# Substitutions in a minibinder against a bacterial DUF664 protein

The target is a bacterial DUF664 domain-containing protein.

Target sequence: MMNYARHTTIQAVEGLSTQELDFLVEAQSNSIGALLLHFAAVEYAYQLQTFEGRDLTEEELSEWGPALNLGEEGRKHIRGHDLAYYLARMDQVRLRTYQLFQTVGDDWLGKEEQDFWYHKPANYYFMWFHVFEDEINHRGQIRLIRKRIGRMELETK

Starting minibinder: QTAEEYWELFEEIWARHYANYKELWEALRRAAGGGPSAMTEEEFEEFAERERQEFLALFMEFVRGAQ

Computed backbone of the complex, before any changes:
């Protein structure tokens, strides 16, 4: 599941320049670059919660906060990077996820967090599904933005 | 966890995906000012249905893994 979602994300962004990654549909929009770093930040946060039972520290929020929150902080702090920068950050976090999963078995996925969505319990299997589901949602947004960029390039005016 | 419960979960999640896509499409249309680079509503709905089918397939894999 994780590999499929990431594969489609990589396909959706293949060949984009720094300028295209920074493109804002409107002044209050999130760039494709911000969305890519968001995937890494969300995955990192879930590593901490499920394997360490904790939230990000203030120092970790300083590093990952703009990507987690998006919006104005994302626009201010996530810009001017090429595609390789984003892919490297995503891959670095994903490699750690794989290492951590090697340390647990299927019983671990049945563990519950008692206060998850809307203060309802969820097991770790559902929590990690949400990580992939969040990426798929935003990858669909990236596909829409990419279609807009492609149409702009084909205009003859 | 019944089939009805899984279906309700899928619909809830997809409703959020669709709403996000619709909002973005509307922003793209505004930015294009109705020019030839603007995706029509028919084109958007075709896009959304393809995304729905792709997500449904992944959701069904999640359901199988839960059993």
């Amino acid at each position: 599941m994780m590999n499929y979602a990431r594969h489609t994300t990589i396909q959706a962004v293949e060949g984009l320049s720094t300028q295209e990654l920074d493109f804002l549909v409107e002044a209050q929009s999130n760039s494709i670059g911000a969305l890519l770093l968001h995937f890494a930040a969300v995955e990192y946060a879930y590593q901490l919660q499920t394997f360490e039972g904790r939230d990000l520290t203030e120092e970790e929020l300083s590093e990952w906060g703009p990507a987690l929150n998006l919006g104005e902080e994302g626009r201010k702090h996530i810009r001017g990077h090429d595609l390789a920068y984003y892919l490297a950050r995503m891959d670095q976090v994903r490699l750690r996820t794989y290492q951590l999963f090697q340390t647990v078995g299927d019983d671990w996925l049945g563990k519950e967090e008692q206060d998850f969505w809307y203060h309802k319990p969820a097991n770790y299997y559902f929590m990690w599904f949400h990580v992939f589901e969040d990426e798929i949602n935003h990858r669909g947004q990236i596909r829409l933005i990419r279609k807009r960029i492609g149409r702009m390039e084909l205009e003859t005016k | 966890q019944t089939a009805e419960e899984y279906w309700e979960l899928f619909e809830e999640i997809w409703a959020r995906h669709y709403a996000n896509y619709k909002e973005l499409w509307e922003a793209l249309r505004r930015a294009a000012g109705g020019g030839p680079s603007a995706m029509t509503e028919e084109e958007f709905e075709e896009f959304a249905e393809r995304e729905r089918q792709e997500f449904l397939a992944l959701f069904m894999e999640f359901v199988r893994g839960a059993q």

All structures and binding effects described here are computed, not measured.

## Along helix 1

What happens when the binder's first helix takes N20D and R30K together?

Computed binding stays about level, so the starting sequence remains the working design. The binder's N20 only grazes target N137 and Q141, whereas D20 hydrogen-bonds to N137. Meanwhile, K30 gives up the salt bridge that R30 makes with target E26. The two effects may cancel, or both may be small.

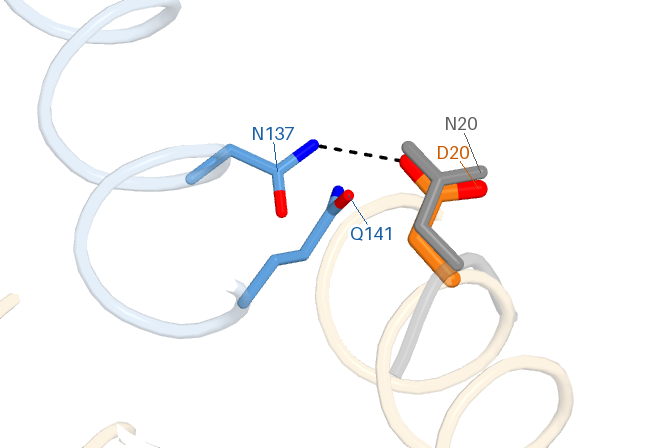
N20D is shown beside target N137 and Q141, with the old side chain in gray, the new one in orange and target residues in blue. Only one of the repeated predictions is pictured each time, with dashes for its possible hydrogen bonds; only those that persist from model to model count as bonds in the text.

How does L24F, in the same helix, fare?

This mutant ranks lower and is set aside. The leucine rests against target Q141, L144 and I145, and phenylalanine keeps those neighbors while reaching V25. However, binder Y21 loses touch with target Q141, and binder S37 loses its hydrogen bond to target R148. The rigid ring may be too bulky to fit without disturbing other contacts.

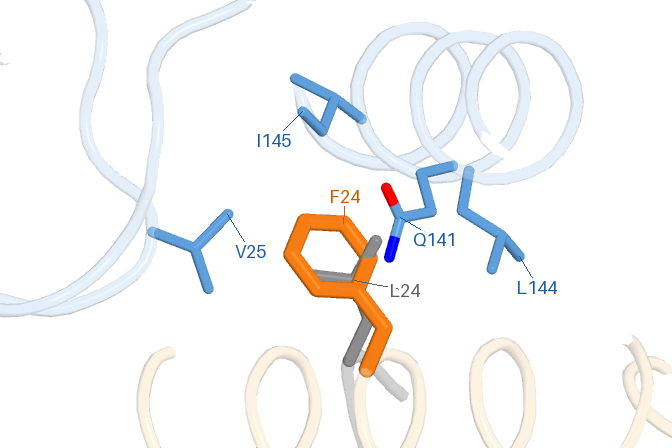
L24F is shown with target V25, Q141, L144 and I145.

What does N20S do on its own?

It makes no appreciable difference to predicted binding and is not kept. Like aspartate, serine hydrogen-bonds to target N137, and in both mutants binder R16 loses contact with target W117. A new hydrogen bond here seems to bring little net benefit, perhaps because polar groups must give up water to form it.

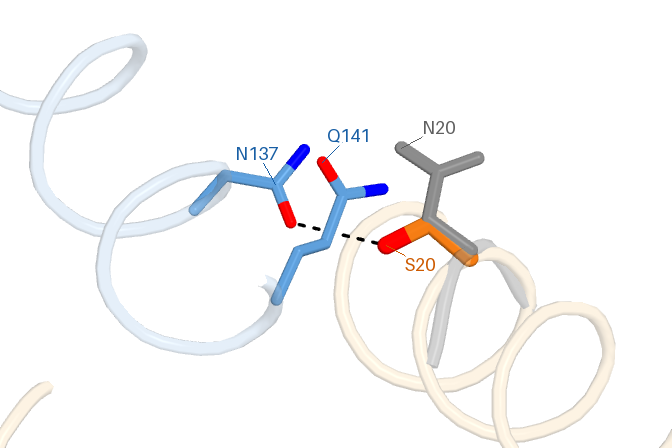
N20S appears next to target N137 and Q141.

## The target-facing sides of both helices

What is the effect of L58F, in helix 2?

Computed binding goes up, and L58F enters the working design. Leucine touches target Y4 and I136. Phenylalanine retains both and extends to M1, F129, F132 and E133, while binder I13 also comes against target F129. Some contacts lapse, including that of binder F55 with the same F129. The larger ring probably fills a hydrophobic, largely aromatic hollow that leucine leaves partly empty.

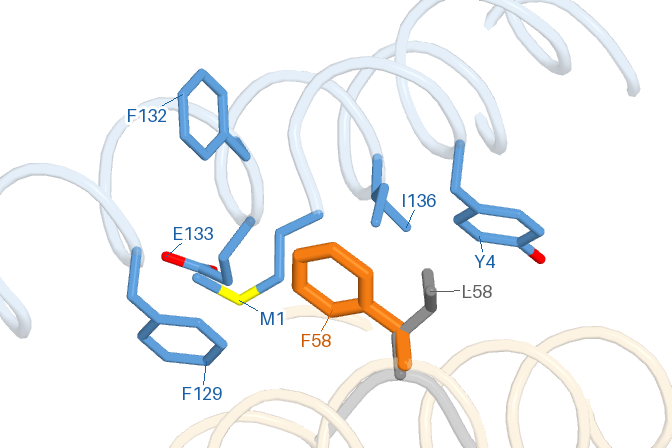
L58F is shown among target M1, Y4, F129, F132, E133 and I136.

How does the design respond to H17W with L24S, both in helix 1?

The pair is predicted to weaken binding, and neither substitution is kept. Tryptophan preserves the histidine's hydrogen bond to target E133 and adds contact with I136. Serine hydrogen-bonds to target Q141 but forfeits the leucine's nonpolar contacts with L144 and I145. Binder I13 and F55 also lose touch with target E133. Crowding at position 17 or a gap at 24 could be responsible.

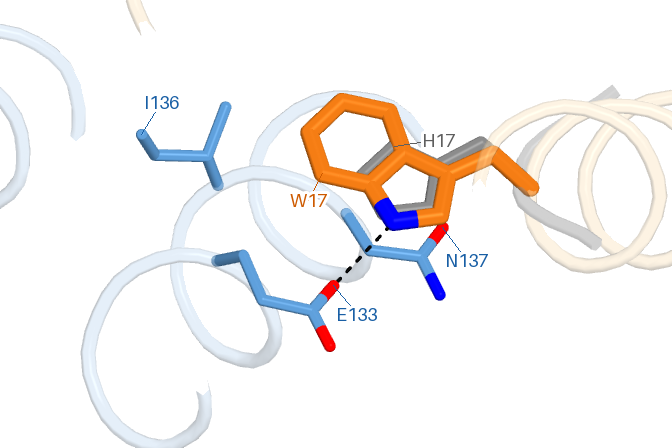
H17W is drawn with target E133, I136 and N137.

What about F62L, toward the end of helix 2?

The mutant ranks lower, so the working design stands. Leucine meets the same target residues as phenylalanine (M1, Y125, F126 and F129) and keeps the backbone hydrogen bond to Y125. Apart from binder H17 fitting less closely against target E133, the contacts offer no explanation. A flat ring may simply cover this aromatic patch better than a smaller, branched side chain.

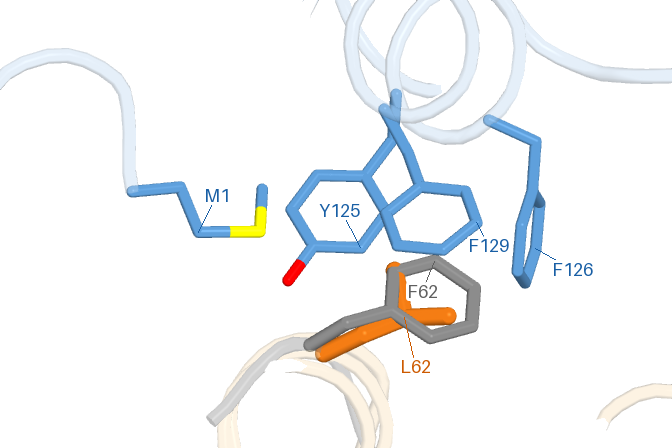
F62L is shown against target M1, Y125, F126 and F129.

What follows from F47P, earlier in that helix?

Computed binding goes down, and the proline is discarded. The binder's F47 lies across target G140, R143, L144 and K147, but proline only brushes K147. In helix 1, Y21 also loses its hydrogen bond to the backbone of target N137. Proline removes a broad nonpolar surface and lacks the backbone NH that helices rely on, so both lost contact and distortion may contribute.

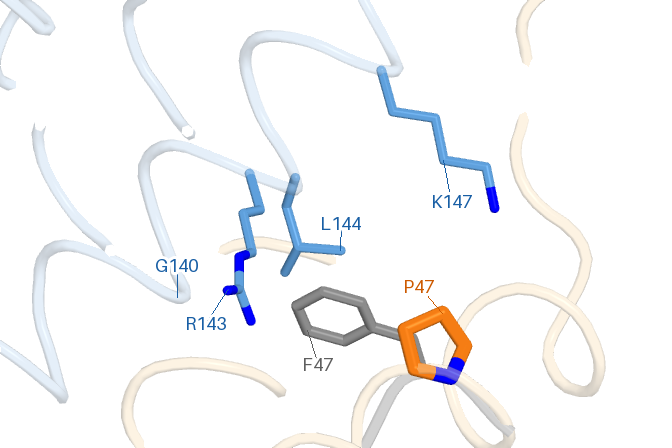
F47P appears with target G140, R143, L144 and K147.

How does F62Y compare with the working design?

It is predicted to strengthen binding and is carried forward. Tyrosine keeps the phenylalanine's contacts with target M1, Y125, F126 and F129, as well as the backbone hydrogen bond to Y125. Its hydroxyl finds no new partner, and binder I13 and H17 sit less closely against target E133, so the contacts do not explain the gain. Taken with F62L, the result suggests that this patch suits an aromatic ring.

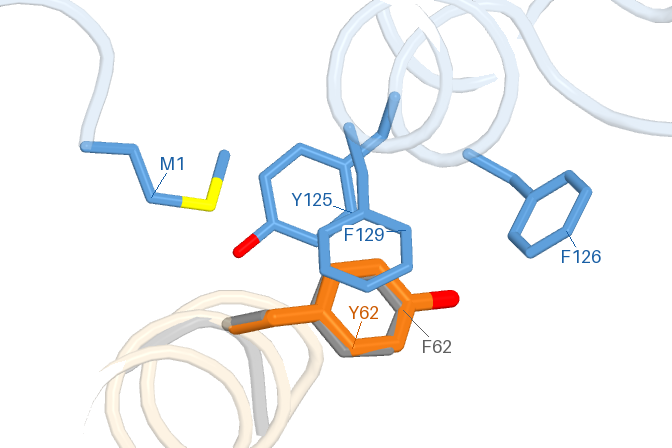
F62Y is drawn beside target M1, Y125, F126 and F129.

## Opposite target Q141 and L144

What do L24E and L28M do together in helix 1?

This mutant ranks higher, and both substitutions join the working design. Glutamate keeps the leucine's contacts with target Q141, L144 and I145 and adds a hydrogen bond to Q141. Methionine has the same target neighbors as L28, namely V25, L144 and R148. Nearby, binder N20 now hydrogen-bonds to target N137, and binder H17 to the backbone of target E133. Glutamate's nonpolar stem and polar tip plausibly suit this mixed surface, but neither substitution can be credited alone.

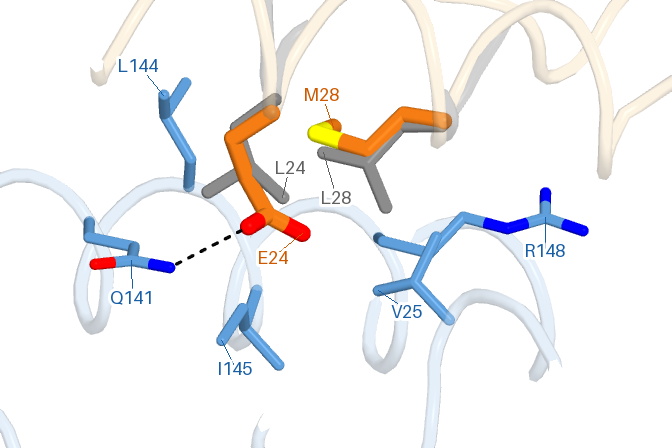
L24E and L28M are shown with target V25, Q141, L144, I145 and R148.

And if that glutamate becomes phenylalanine, in E24F?

Computed binding goes down sharply, so E24 stays. The ring touches target V25, L144 and I145 but no longer engages Q141. Binder H17 loses its bond to the backbone of target E133, and binder Y21 loses contact with target L144. As with L24F, bulk here seems to unsettle neighboring residues, and this time a hydrogen bond to Q141 is sacrificed too.

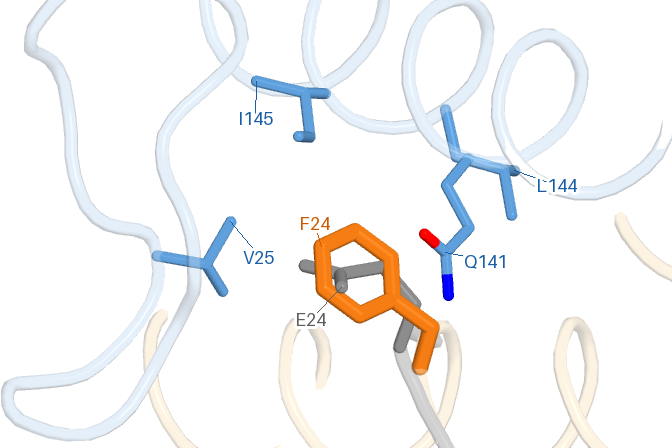
E24F appears among target V25, Q141, L144 and I145.

## Along helix 2

What does Y62E do at the target's aromatic patch?

It is predicted to impair binding severely and is dropped. Glutamate keeps the backbone hydrogen bond to target Y125, adds a side-chain bond to it and touches M1 and F129. Yet the tyrosine's close fit against target Y125 and F126 is gone, and binder F58 loses contact with target F132 and E133. The added bond probably cannot repay the cost of removing a ring and placing a charge among nonpolar groups.

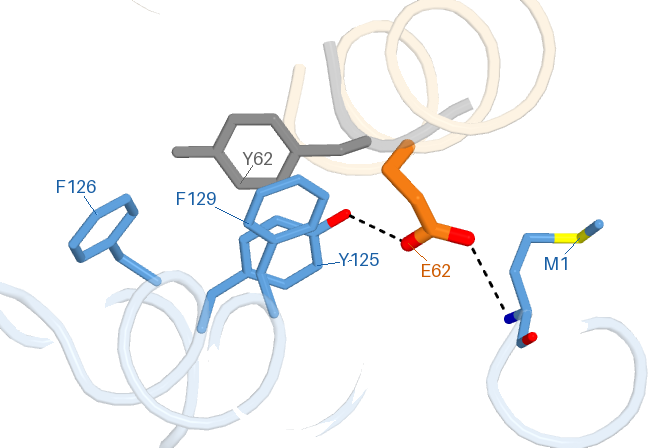
Y62E is shown with target M1, Y125, F126 and F129.

Does F47Y change anything?

The mutant ranks about the same, and the working design keeps F47. Tyrosine still lies against target R143, L144 and K147, and it trades the close contact with G140 for a hydrogen bond to that residue's backbone. Considered alongside F47P, this suggests that either ring serves here and that the hydroxyl adds little.

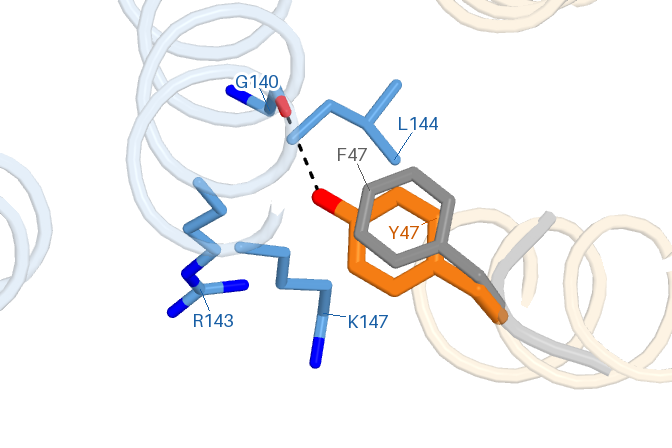
F47Y is drawn against target G140, R143, L144 and K147.

How does G65V, near the binder's C-terminus, turn out?

Computed binding goes down, and the glycine is retained. Glycine scarcely reaches target Y125, whereas valine settles against it. Far away, the backbone of binder A31 loses its hydrogen bond to target R148. The local contacts do not account for the decline, though a β-branched residue such as valine may sit poorly at the end of this helix.

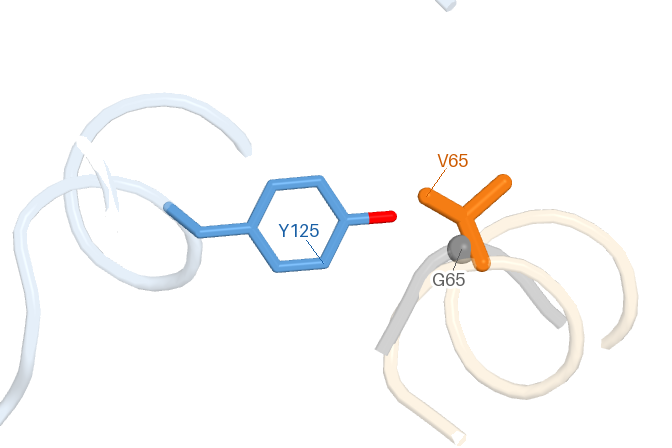
G65V appears beside target Y125.

## The rim and center of the interface

What comes of R30Q, late in helix 1?

The substitution is predicted to weaken binding and is not adopted. Arginine forms a salt bridge with target E26, while glutamine finds no lasting partner. Backbone hydrogen bonds from binder A31 to target R148 and from binder S37 to target R151 also disappear, although S37 gains one to target E155. The earlier mutant containing R30K loses the same salt bridge without ranking lower, so positive charge may matter more than the bridge itself, or N20D may mask a cost there.

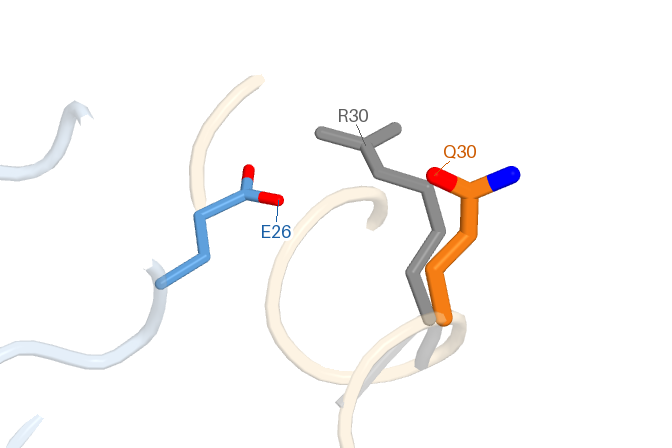
R30Q is shown with target E26.

Where does H17Y, in the middle of helix 1, leave the design?

It ranks lower, so histidine stays. Tyrosine keeps the hydrogen bonds to the side chain and backbone of target E133, still touches N137, and gains close contact with E133 and I136. However, binder Y21 loses its bond to the backbone of target I136, and binder N20 no longer rests against target N137. A larger ring may displace its neighbors, a reading that also fits the mutant containing H17W.

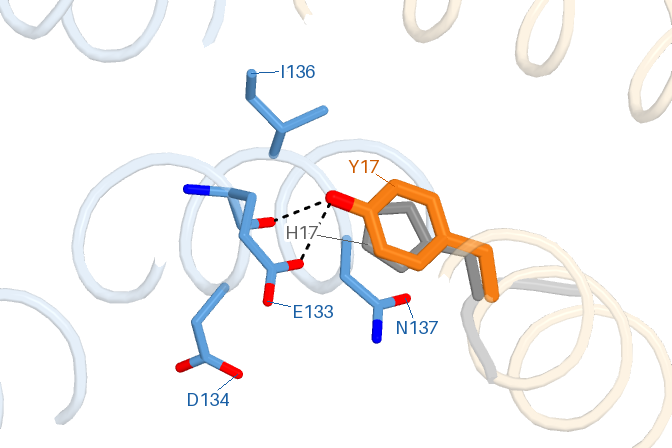
H17Y is drawn with target E133, D134, I136 and N137.

What results from combining F58M and A66F in helix 2?

Together they are predicted to impair binding, and neither is kept. Methionine reaches target M1, F129, F132 and I136 but misses the ring's contacts with Y4 and E133. Target F129 loses binder I13 as a neighbor and regains binder F55. At position 66, phenylalanine touches target Y125 just as alanine does. A less well filled hollow at 58 is a plausible cause, but A66F cannot be ruled out.

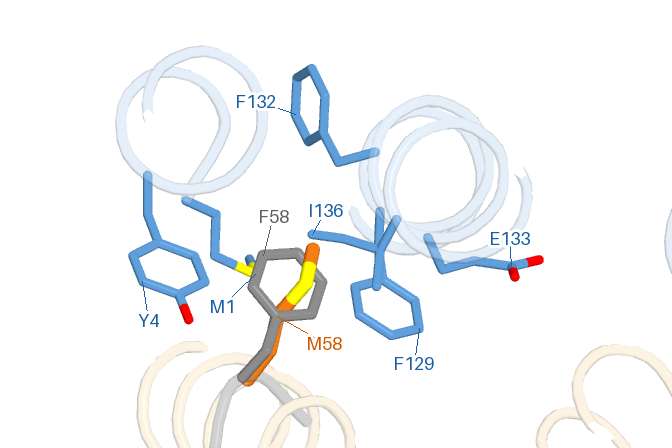
F58M is shown among target M1, Y4, F129, F132, E133 and I136.

## The interface as a whole

Which design ranks highest overall?

The working design carrying L24E, L28M, F58 from L58F and Y62 from F62Y comes out on top, with computed binding far above that of the start.

Final sequence: QTAEEYWELFEEIWARHYANYKEEWEAMRRAAGGGPSAMTEEEFEEFAERERQEFLAFFMEYVRGAQ

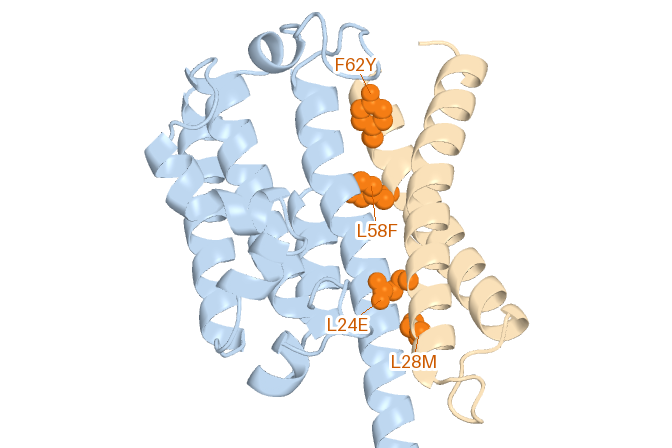
The final complex shows the target in pale blue and the binder in pale orange, with side chains that differ from the start as orange spheres.

What does this target want from a binder?

The predictions favor aromatic rings along helix 2. Phenylalanine at 58 suits the hollow around target Y4, F129, F132 and I136, and tyrosine at 62 suits target Y125, F126 and F129. At 47, either ring serves against target R143, L144 and K147.

Along helix 1, they favor moderately sized side chains that hydrogen-bond without crowding: histidine at 17 facing target E133, and glutamate at 24 facing target Q141, the latter tested only with methionine at 28. Arginine at 30, opposite target E26, appears worth keeping, while position 20 tolerates small polar residues. The modelled interface also includes hydrogen bonds from binder Y21 to the target backbone and salt bridges from binder E43, E51 and E54 to target arginines, though no mutant tests these positions.

The predictions disfavor larger rings at binder position 17, phenylalanine at 24, proline at 47, valine at 65 and loss of the ring at 62, especially to glutamate. An added contact or hydrogen bond does not by itself raise computed binding, so each should be weighed against the contacts it displaces.